Student: What is the target, and where does the binder sit on it?

Tutor: It is a DDE family transposase from Stella, possibly just one domain. The binder, a nanobody, sits against the target's N-terminal stretch, some neighbouring strands and a later helix.

Student: Here are the starting sequences, both numbered sequentially, so the nanobody has no antibody-style numbering.

Target: MQNEELIGQEVETVAVFRTRWRIAEVYEGVDGIMYARLRRRGEESSLKTLALKTVMDRRRYSWGGRKGH

Starting nanobody: QVQLQESGGGLVQAGGSLRLSCAASGRTDSLVAMGWFRQAPGKEREFVAAVLLSVGITYYADSVKGRFTISRDNAKNTVFLQMNSLKPEDTAVYYCAGGVGYRNIYKPKNFDYWGKGTQVTVSS

Tutor: Every structure and outcome here comes from a computational prediction, with nothing measured in a lab. Substitutions are always in the binder, and each mutant is compared with the baseline, the best design so far.

Student: The first mutant has N104G and K107E in CDR3. Asn104 grazes the target's Glu28 and Met34, and Lys107 forms a salt bridge with Glu28. What happens?

Tutor: There is a large predicted loss, with no reliable binding pose. Glutamate probably repels Glu28, and glycine may loosen the loop, but their effects can't be separated.

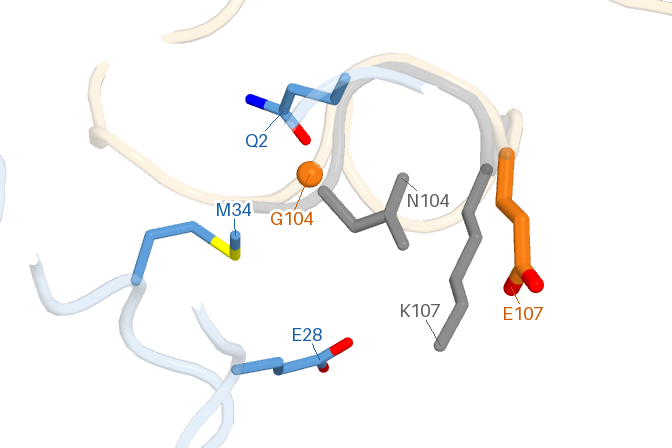
N104G and K107E are overlaid on the earlier pose near target Gln2, Glu28 and Met34, with old side chains gray, new ones orange and target residues blue. Dashes in these pictures mark polar contacts in a single prediction; the text follows the consensus of the predictions, so the two can differ.

Student: What about S54G with Y59V, in CDR2? Ser54 hydrogen-bonds to the target's Met56 backbone and, through its own backbone, to Arg58. Tyr59 rests against the target's Gln2 and Glu5.

Tutor: Computed binding goes down, and the pose becomes uncertain. Losing the serine hydroxyl or the tyrosine's broad surface could be responsible.

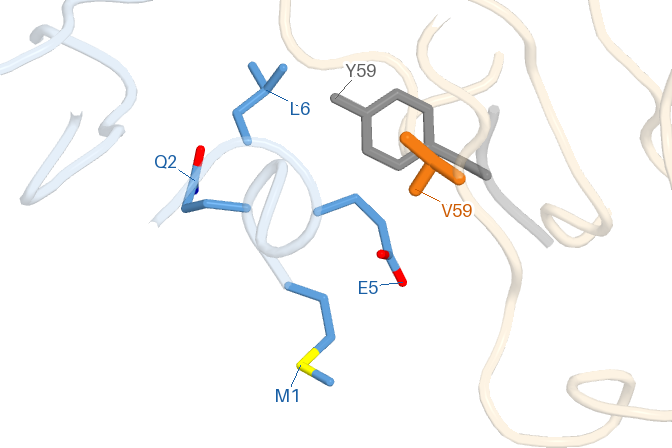
Y59V is shown with target Met1, Gln2, Glu5 and Leu6.

Student: And R103G with I105A? Arg103 hydrogen-bonds to the target's Gly32 backbone, while Ile105 has no lasting contact.

Tutor: Predicted affinity is much lower, and no dependable pose emerges. Glycine removes the bonding side chain, and both substitutions may weaken support for CDR3's shape.

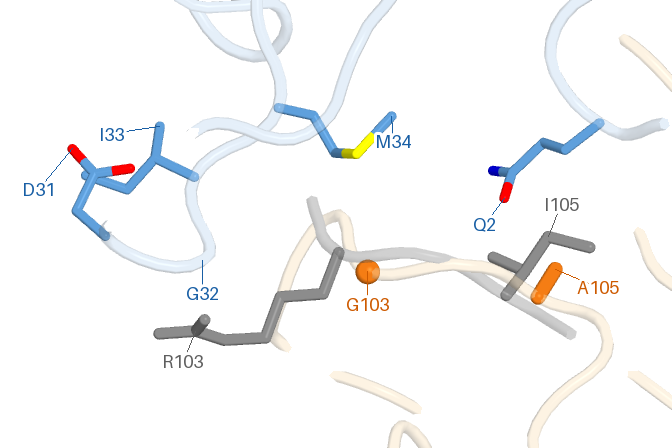
R103G and I105A are shown with target Gln2 and Asp31 through Met34.

Student: Suppose S54Y comes with Y102W. Ser54 bonds to the target's Met56 and Arg58. Tyr102, in CDR3, pairs backbone to backbone with the target's Met34 and lies against its Leu52, Lys53 and Met56.

Tutor: That is predicted to be very damaging, leaving no trustworthy pose. Both side chains grow, so crowding near the target's Met56 is plausible.

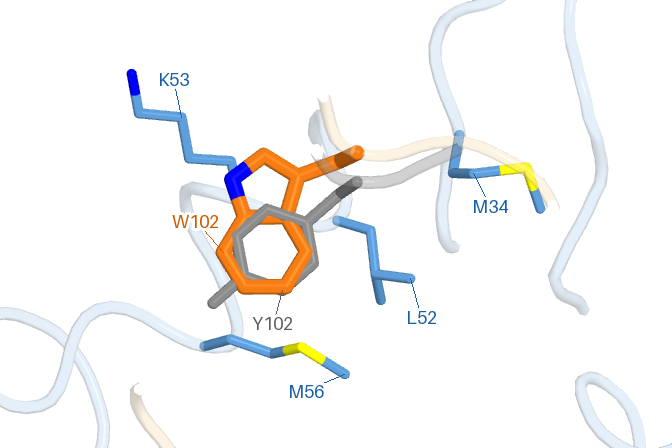
Y102W is shown with target Met34, Leu52, Lys53 and Met56.

Student: What if Y102W, at that same helix contact, comes with I105T, where the isoleucine has no regular target partner?

Tutor: Again the predicted loss is large and the pose unresolved. Tryptophan is common to both mutants and may fit poorly, though threonine could also disturb the loop.

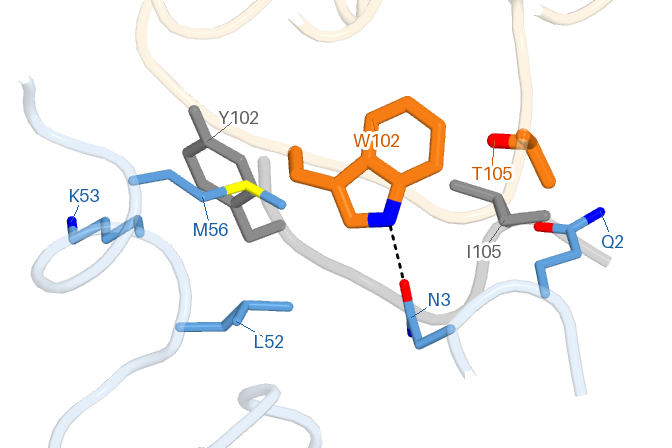
Y102W and I105T are shown with target Gln2, Asn3, Leu52, Lys53 and Met56.

Student: How about L52Y with S54A? The binder's Leu52 touches the target's Met56, and Ser54 has its bonds to Met56 and Arg58.

Tutor: This gives a predicted gain and becomes the baseline. Tyr52 reaches the target's Leu52 as well as Met56. Ala54 keeps the backbone bond to Arg58 but loses the bond to Met56. The ring probably covers more hydrophobic surface, although either substitution could contribute.

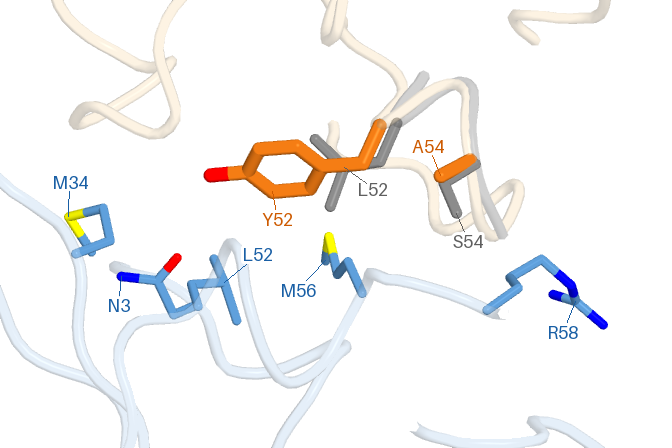
L52Y and S54A are shown with target Asn3, Met34, Leu52, Met56 and Arg58.

Student: Now take Y52D with Y59E. Tyr52 covers the target's Leu52 and Met56, and in this baseline Tyr59 leans on its Glu5 and Leu6.

Tutor: Computed binding goes down sharply, with no convincing pose. Aspartate would put a charge against hydrophobic residues, and glutamate would face the acidic Glu5. Either could be costly.

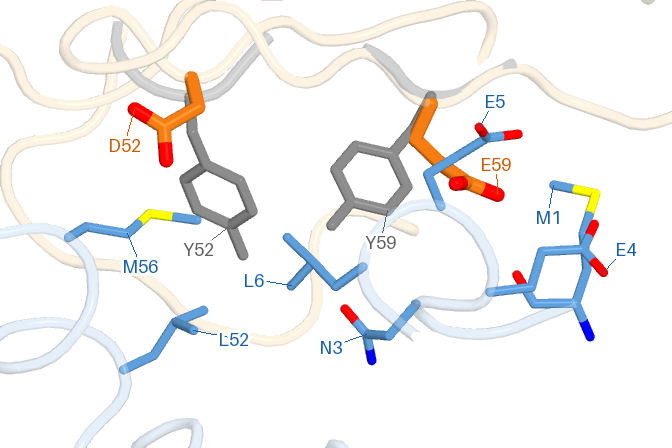
Y52D and Y59E are overlaid on the earlier pose near target Glu4, Glu5, Leu6, Leu52 and Met56.

Student: What do T58I and Y102L do? Thr58, in CDR2, only brushes the target's Glu5. Tyr102 holds the target's Met34 backbone and the helix around Lys53.

Tutor: They bring a large predicted loss, and the binder has no settled position. Leucine is hydrophobic but may not replace a flat ring. Ile58's share is unknown.

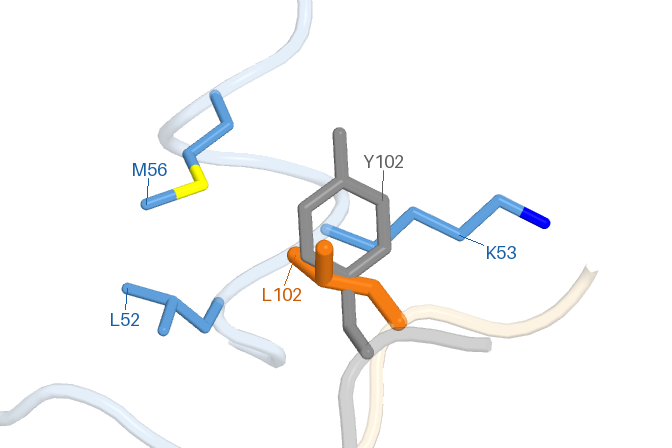
Y102L is shown with target Leu52, Lys53 and Met56.

Student: And R103S with Y106F, both in CDR3? Arg103 now lies on the target's Ile33, and Tyr106 on its Met1 and Gln2.

Tutor: Predicted affinity is lower. Ser103 just skims the target's Gly32 and Met34, while Phe106 contacts Met1 and Asn3. Arginine's long side chain may supply packing on Ile33 that serine cannot.

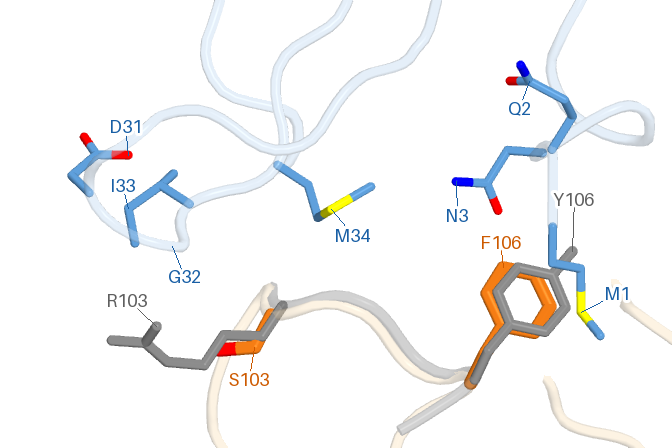
R103S and Y106F are shown with target Met1 through Asn3 and Asp31 through Met34.

Student: Consider Y59F with Y102T. Tyr59 touches the target's Glu5 and Leu6, and Tyr102 its Met34, Leu52, Lys53 and Met56.

Tutor: The pair is predicted to be damaging. Phe59 keeps the same partners. Thr102 keeps the backbone bond, Leu52 and Lys53, but misses Met56, and the binder's Ile57 loses the target's Glu5. Threonine's shorter reach is a likely factor.

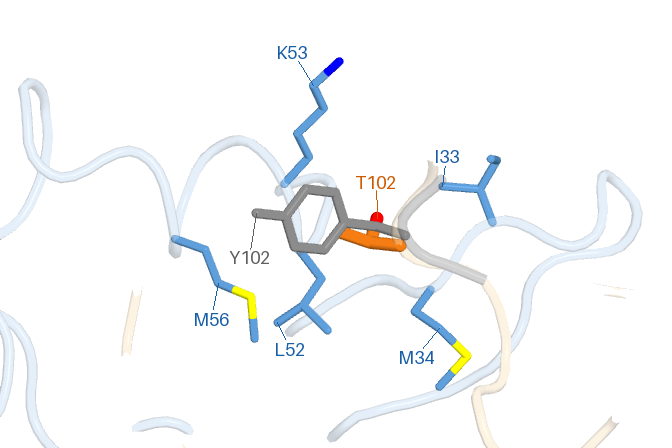
Y102T is shown with target Ile33, Met34, Leu52, Lys53 and Met56.

Student: What about Y59I with Y102Q, replacing the same tyrosines at the target's Glu5 and Leu6 and at its later helix?

Tutor: Computed binding goes down. Ile59 meets the target's Asn3 and Glu5. Gln102 keeps Met34 and Lys53 and adds Ile33, but leaves Leu52 and Met56. Elsewhere, binder Tyr52 bonds to Asn3 and touches Leu6, and binder Lys65 forms a salt bridge with Glu5. These additions apparently don't make up for the lost ring packing.

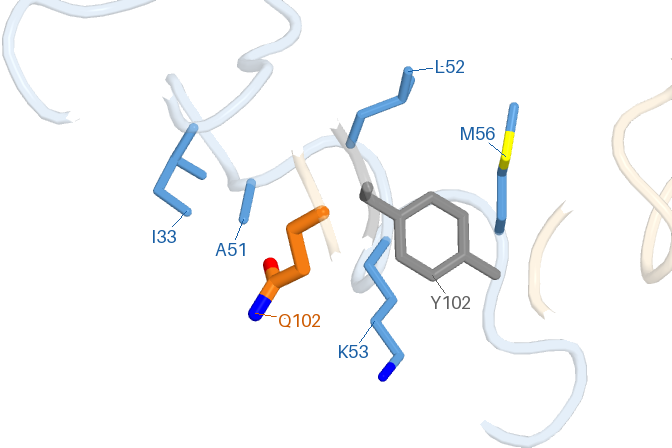
Y102Q is shown with target Ile33, Ala51, Leu52, Lys53 and Met56.

Student: Take Y59S with Y106F. Tyr59 sits on the target's Glu5 and Leu6, and Tyr106 on its Met1 and Gln2.

Tutor: Predicted affinity is higher, so both are carried forward. Ser59 hydrogen-bonds to Glu5, Phe106 spans Met1, Gln2 and Asn3, and binder Tyr52 now reaches Leu6. A smaller residue at 59 may let the target's N-terminal stretch settle closer. Y106F has appeared in a loss too, so its contribution is unclear.

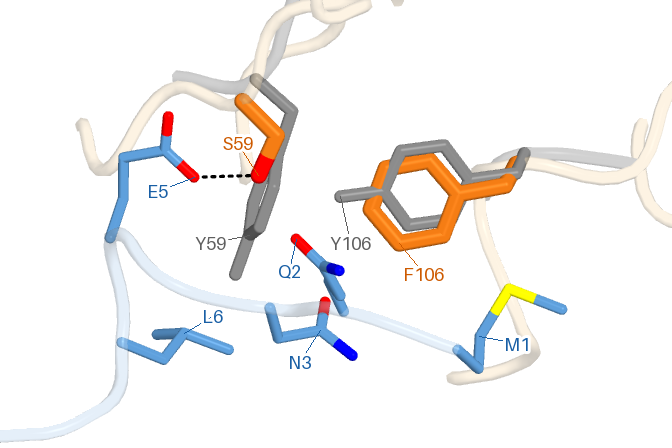
Y59S and Y106F are shown with target Met1, Gln2, Asn3, Glu5 and Leu6.

Student: What happens with A54N and F106Y? Ala54 now lightly touches the target's Met56 and Arg58, and Phe106 covers its Met1 through Asn3.

Tutor: The result is a predicted loss. Yet Asn54 bonds to the Met56 backbone and, through its own backbone, to Arg58, while Tyr106 keeps the packing and bonds to the Asn3 backbone. The contacts don't explain this one.

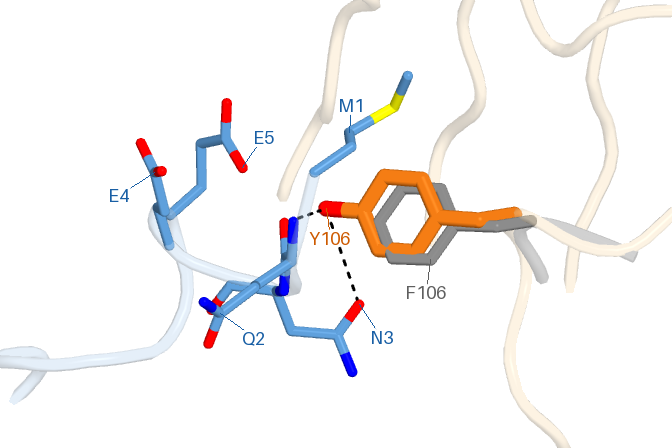
F106Y is shown with target Met1 through Glu5.

Student: And Y52W with Y102R? Tyr52 lies against the target's Leu6, Leu52 and Met56, and Tyr102 against its Leu52, Lys53 and Met56, with the backbone bond to Met34.

Tutor: Predicted affinity is far lower, with no credible pose. Tryptophan may be too bulky, and arginine would bring a positive charge to a largely hydrophobic patch beside Lys53.

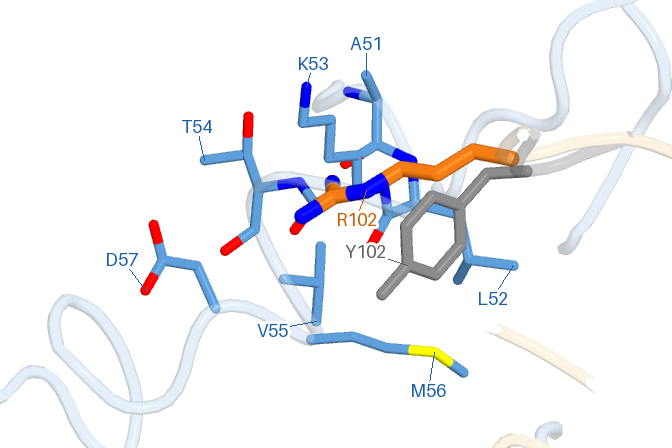
Y102R is overlaid on the earlier pose near target Ala51 through Asp57.

Student: How about S59Y with K107E? Ser59 bonds to the target's Glu5, and Lys107 pairs with its Glu28.

Tutor: Computed binding goes down. Tyr59 touches the target's Asn3, Glu5 and Leu6, but Glu107 finds no stable partner. Binder Tyr52 also loses Leu6, and binder Ile57 loses Gln9. The missing salt bridge and the returning bulk at 59 may both matter.

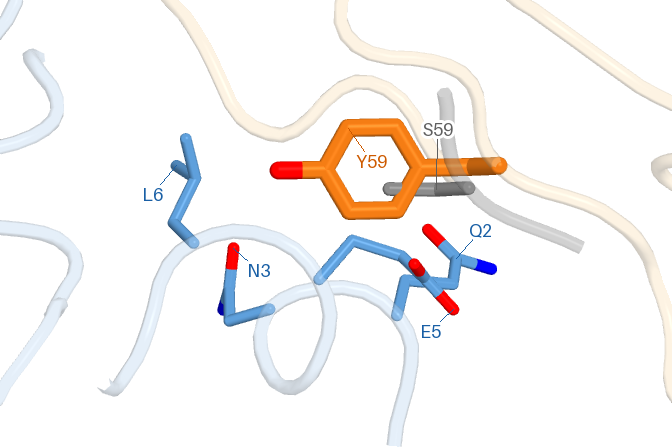
S59Y is shown with target Gln2, Asn3, Glu5 and Leu6.

Student: What about S59P with F106Y? Ser59 has that bond to the target's Glu5, and Phe106 rests on its Met1, Gln2 and Asn3.

Tutor: This is predicted to be strongly advantageous and becomes the baseline. Pro59 hardly contacts Glu5, while Tyr106 lies on Gln2 and bonds to the Asn3 backbone. The binder's framework joins in: Tyr60's backbone bonds to Glu5, and Asp62 to the Met1 backbone.

Only position 59 distinguishes this design from the earlier L52Y and S54A baseline, so proline accounts for the predicted gain over that one. It may shape the backbone to suit those framework bonds.

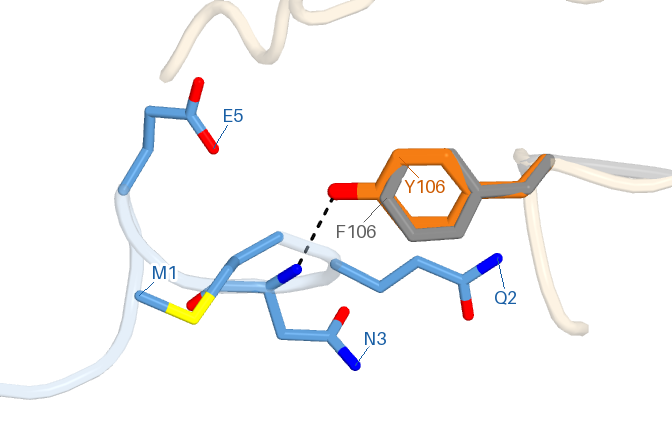
F106Y is shown with target Met1, Gln2, Asn3 and Glu5.

Student: And A54Y with P59N? Ala54 grazes the target's Met56 and Arg58, and Pro59 its Glu5.

Tutor: There is a large predicted loss. Tyr54 still only grazes the same residues, and Asn59 rests on Glu5. Binder Tyr52 gains a bond to Asn3 and Tyr106 touches Met1, but the Tyr60 and Asp62 bonds vanish. That fits a shaping role for proline, though Tyr54 may share the blame.

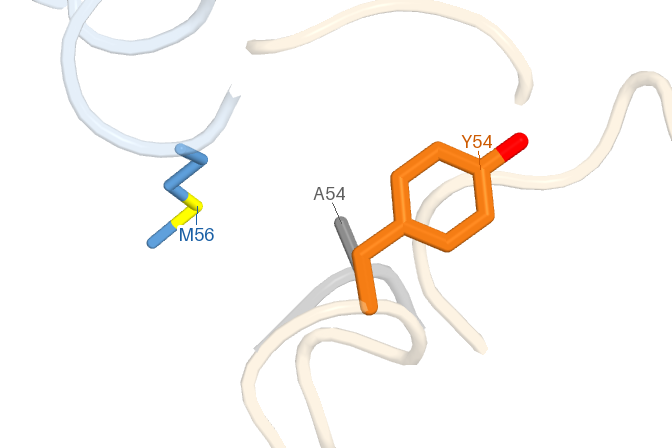
A54Y is shown with target Met56.

Student: Which design comes out best overall?

Tutor: The one with L52Y, S54A and Y59P relative to the start. Its predicted affinity is much higher, and its modelled interface is confident.

Final nanobody: QVQLQESGGGLVQAGGSLRLSCAASGRTDSLVAMGWFRQAPGKEREFVAAVYLAVGITPYADSVKGRFTISRDNAKNTVFLQMNSLKPEDTAVYYCAGGVGYRNIYKPKNFDYWGKGTQVTVSS

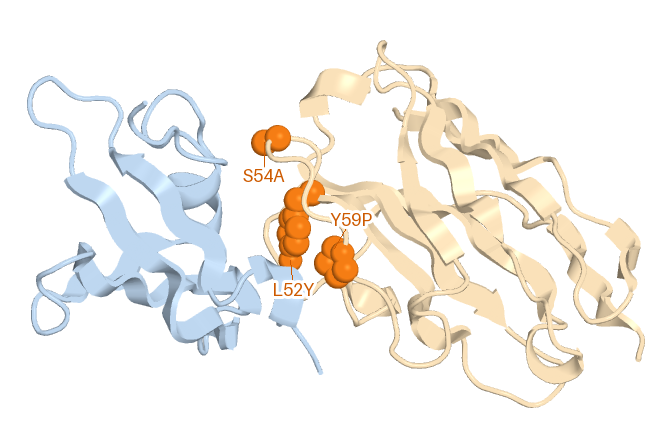
The final complex shows the target in pale blue and the binder in pale orange, with side chains that differ from the start as orange spheres.

Student: So what does this target want from a binder?

Tutor: The predictions favor hydrophobic cover around the target's Leu6, Leu52, Met56 and Trp63, supplied by the binder's Tyr52, Val55, Ile57 and Tyr102. Tyr102 also pairs with the target's Met34 backbone. Every mutant replacing it shows a predicted loss, although each carries another substitution.

At the target's N-terminus, they favor an aromatic ring at binder position 106 and proline at 59, accompanied by hydrogen bonds from Tyr60 and Asp62. The binder's Lys65 pairs with the target's Glu4, though Asp62 sits near that like charge. Elsewhere they favor a small alanine at 54, the long Arg103 against the target's Ile33, and Asn104 and Lys107 as polar and positive partners for its Glu28.

With the caution that substitutions come in pairs, they argue against acidic residues at 52, 59 or 107, tryptophan at 52 or 102, bulk at 54, and glycine at 103 or 104. Extra hydrogen bonds alone don't ensure a predicted gain.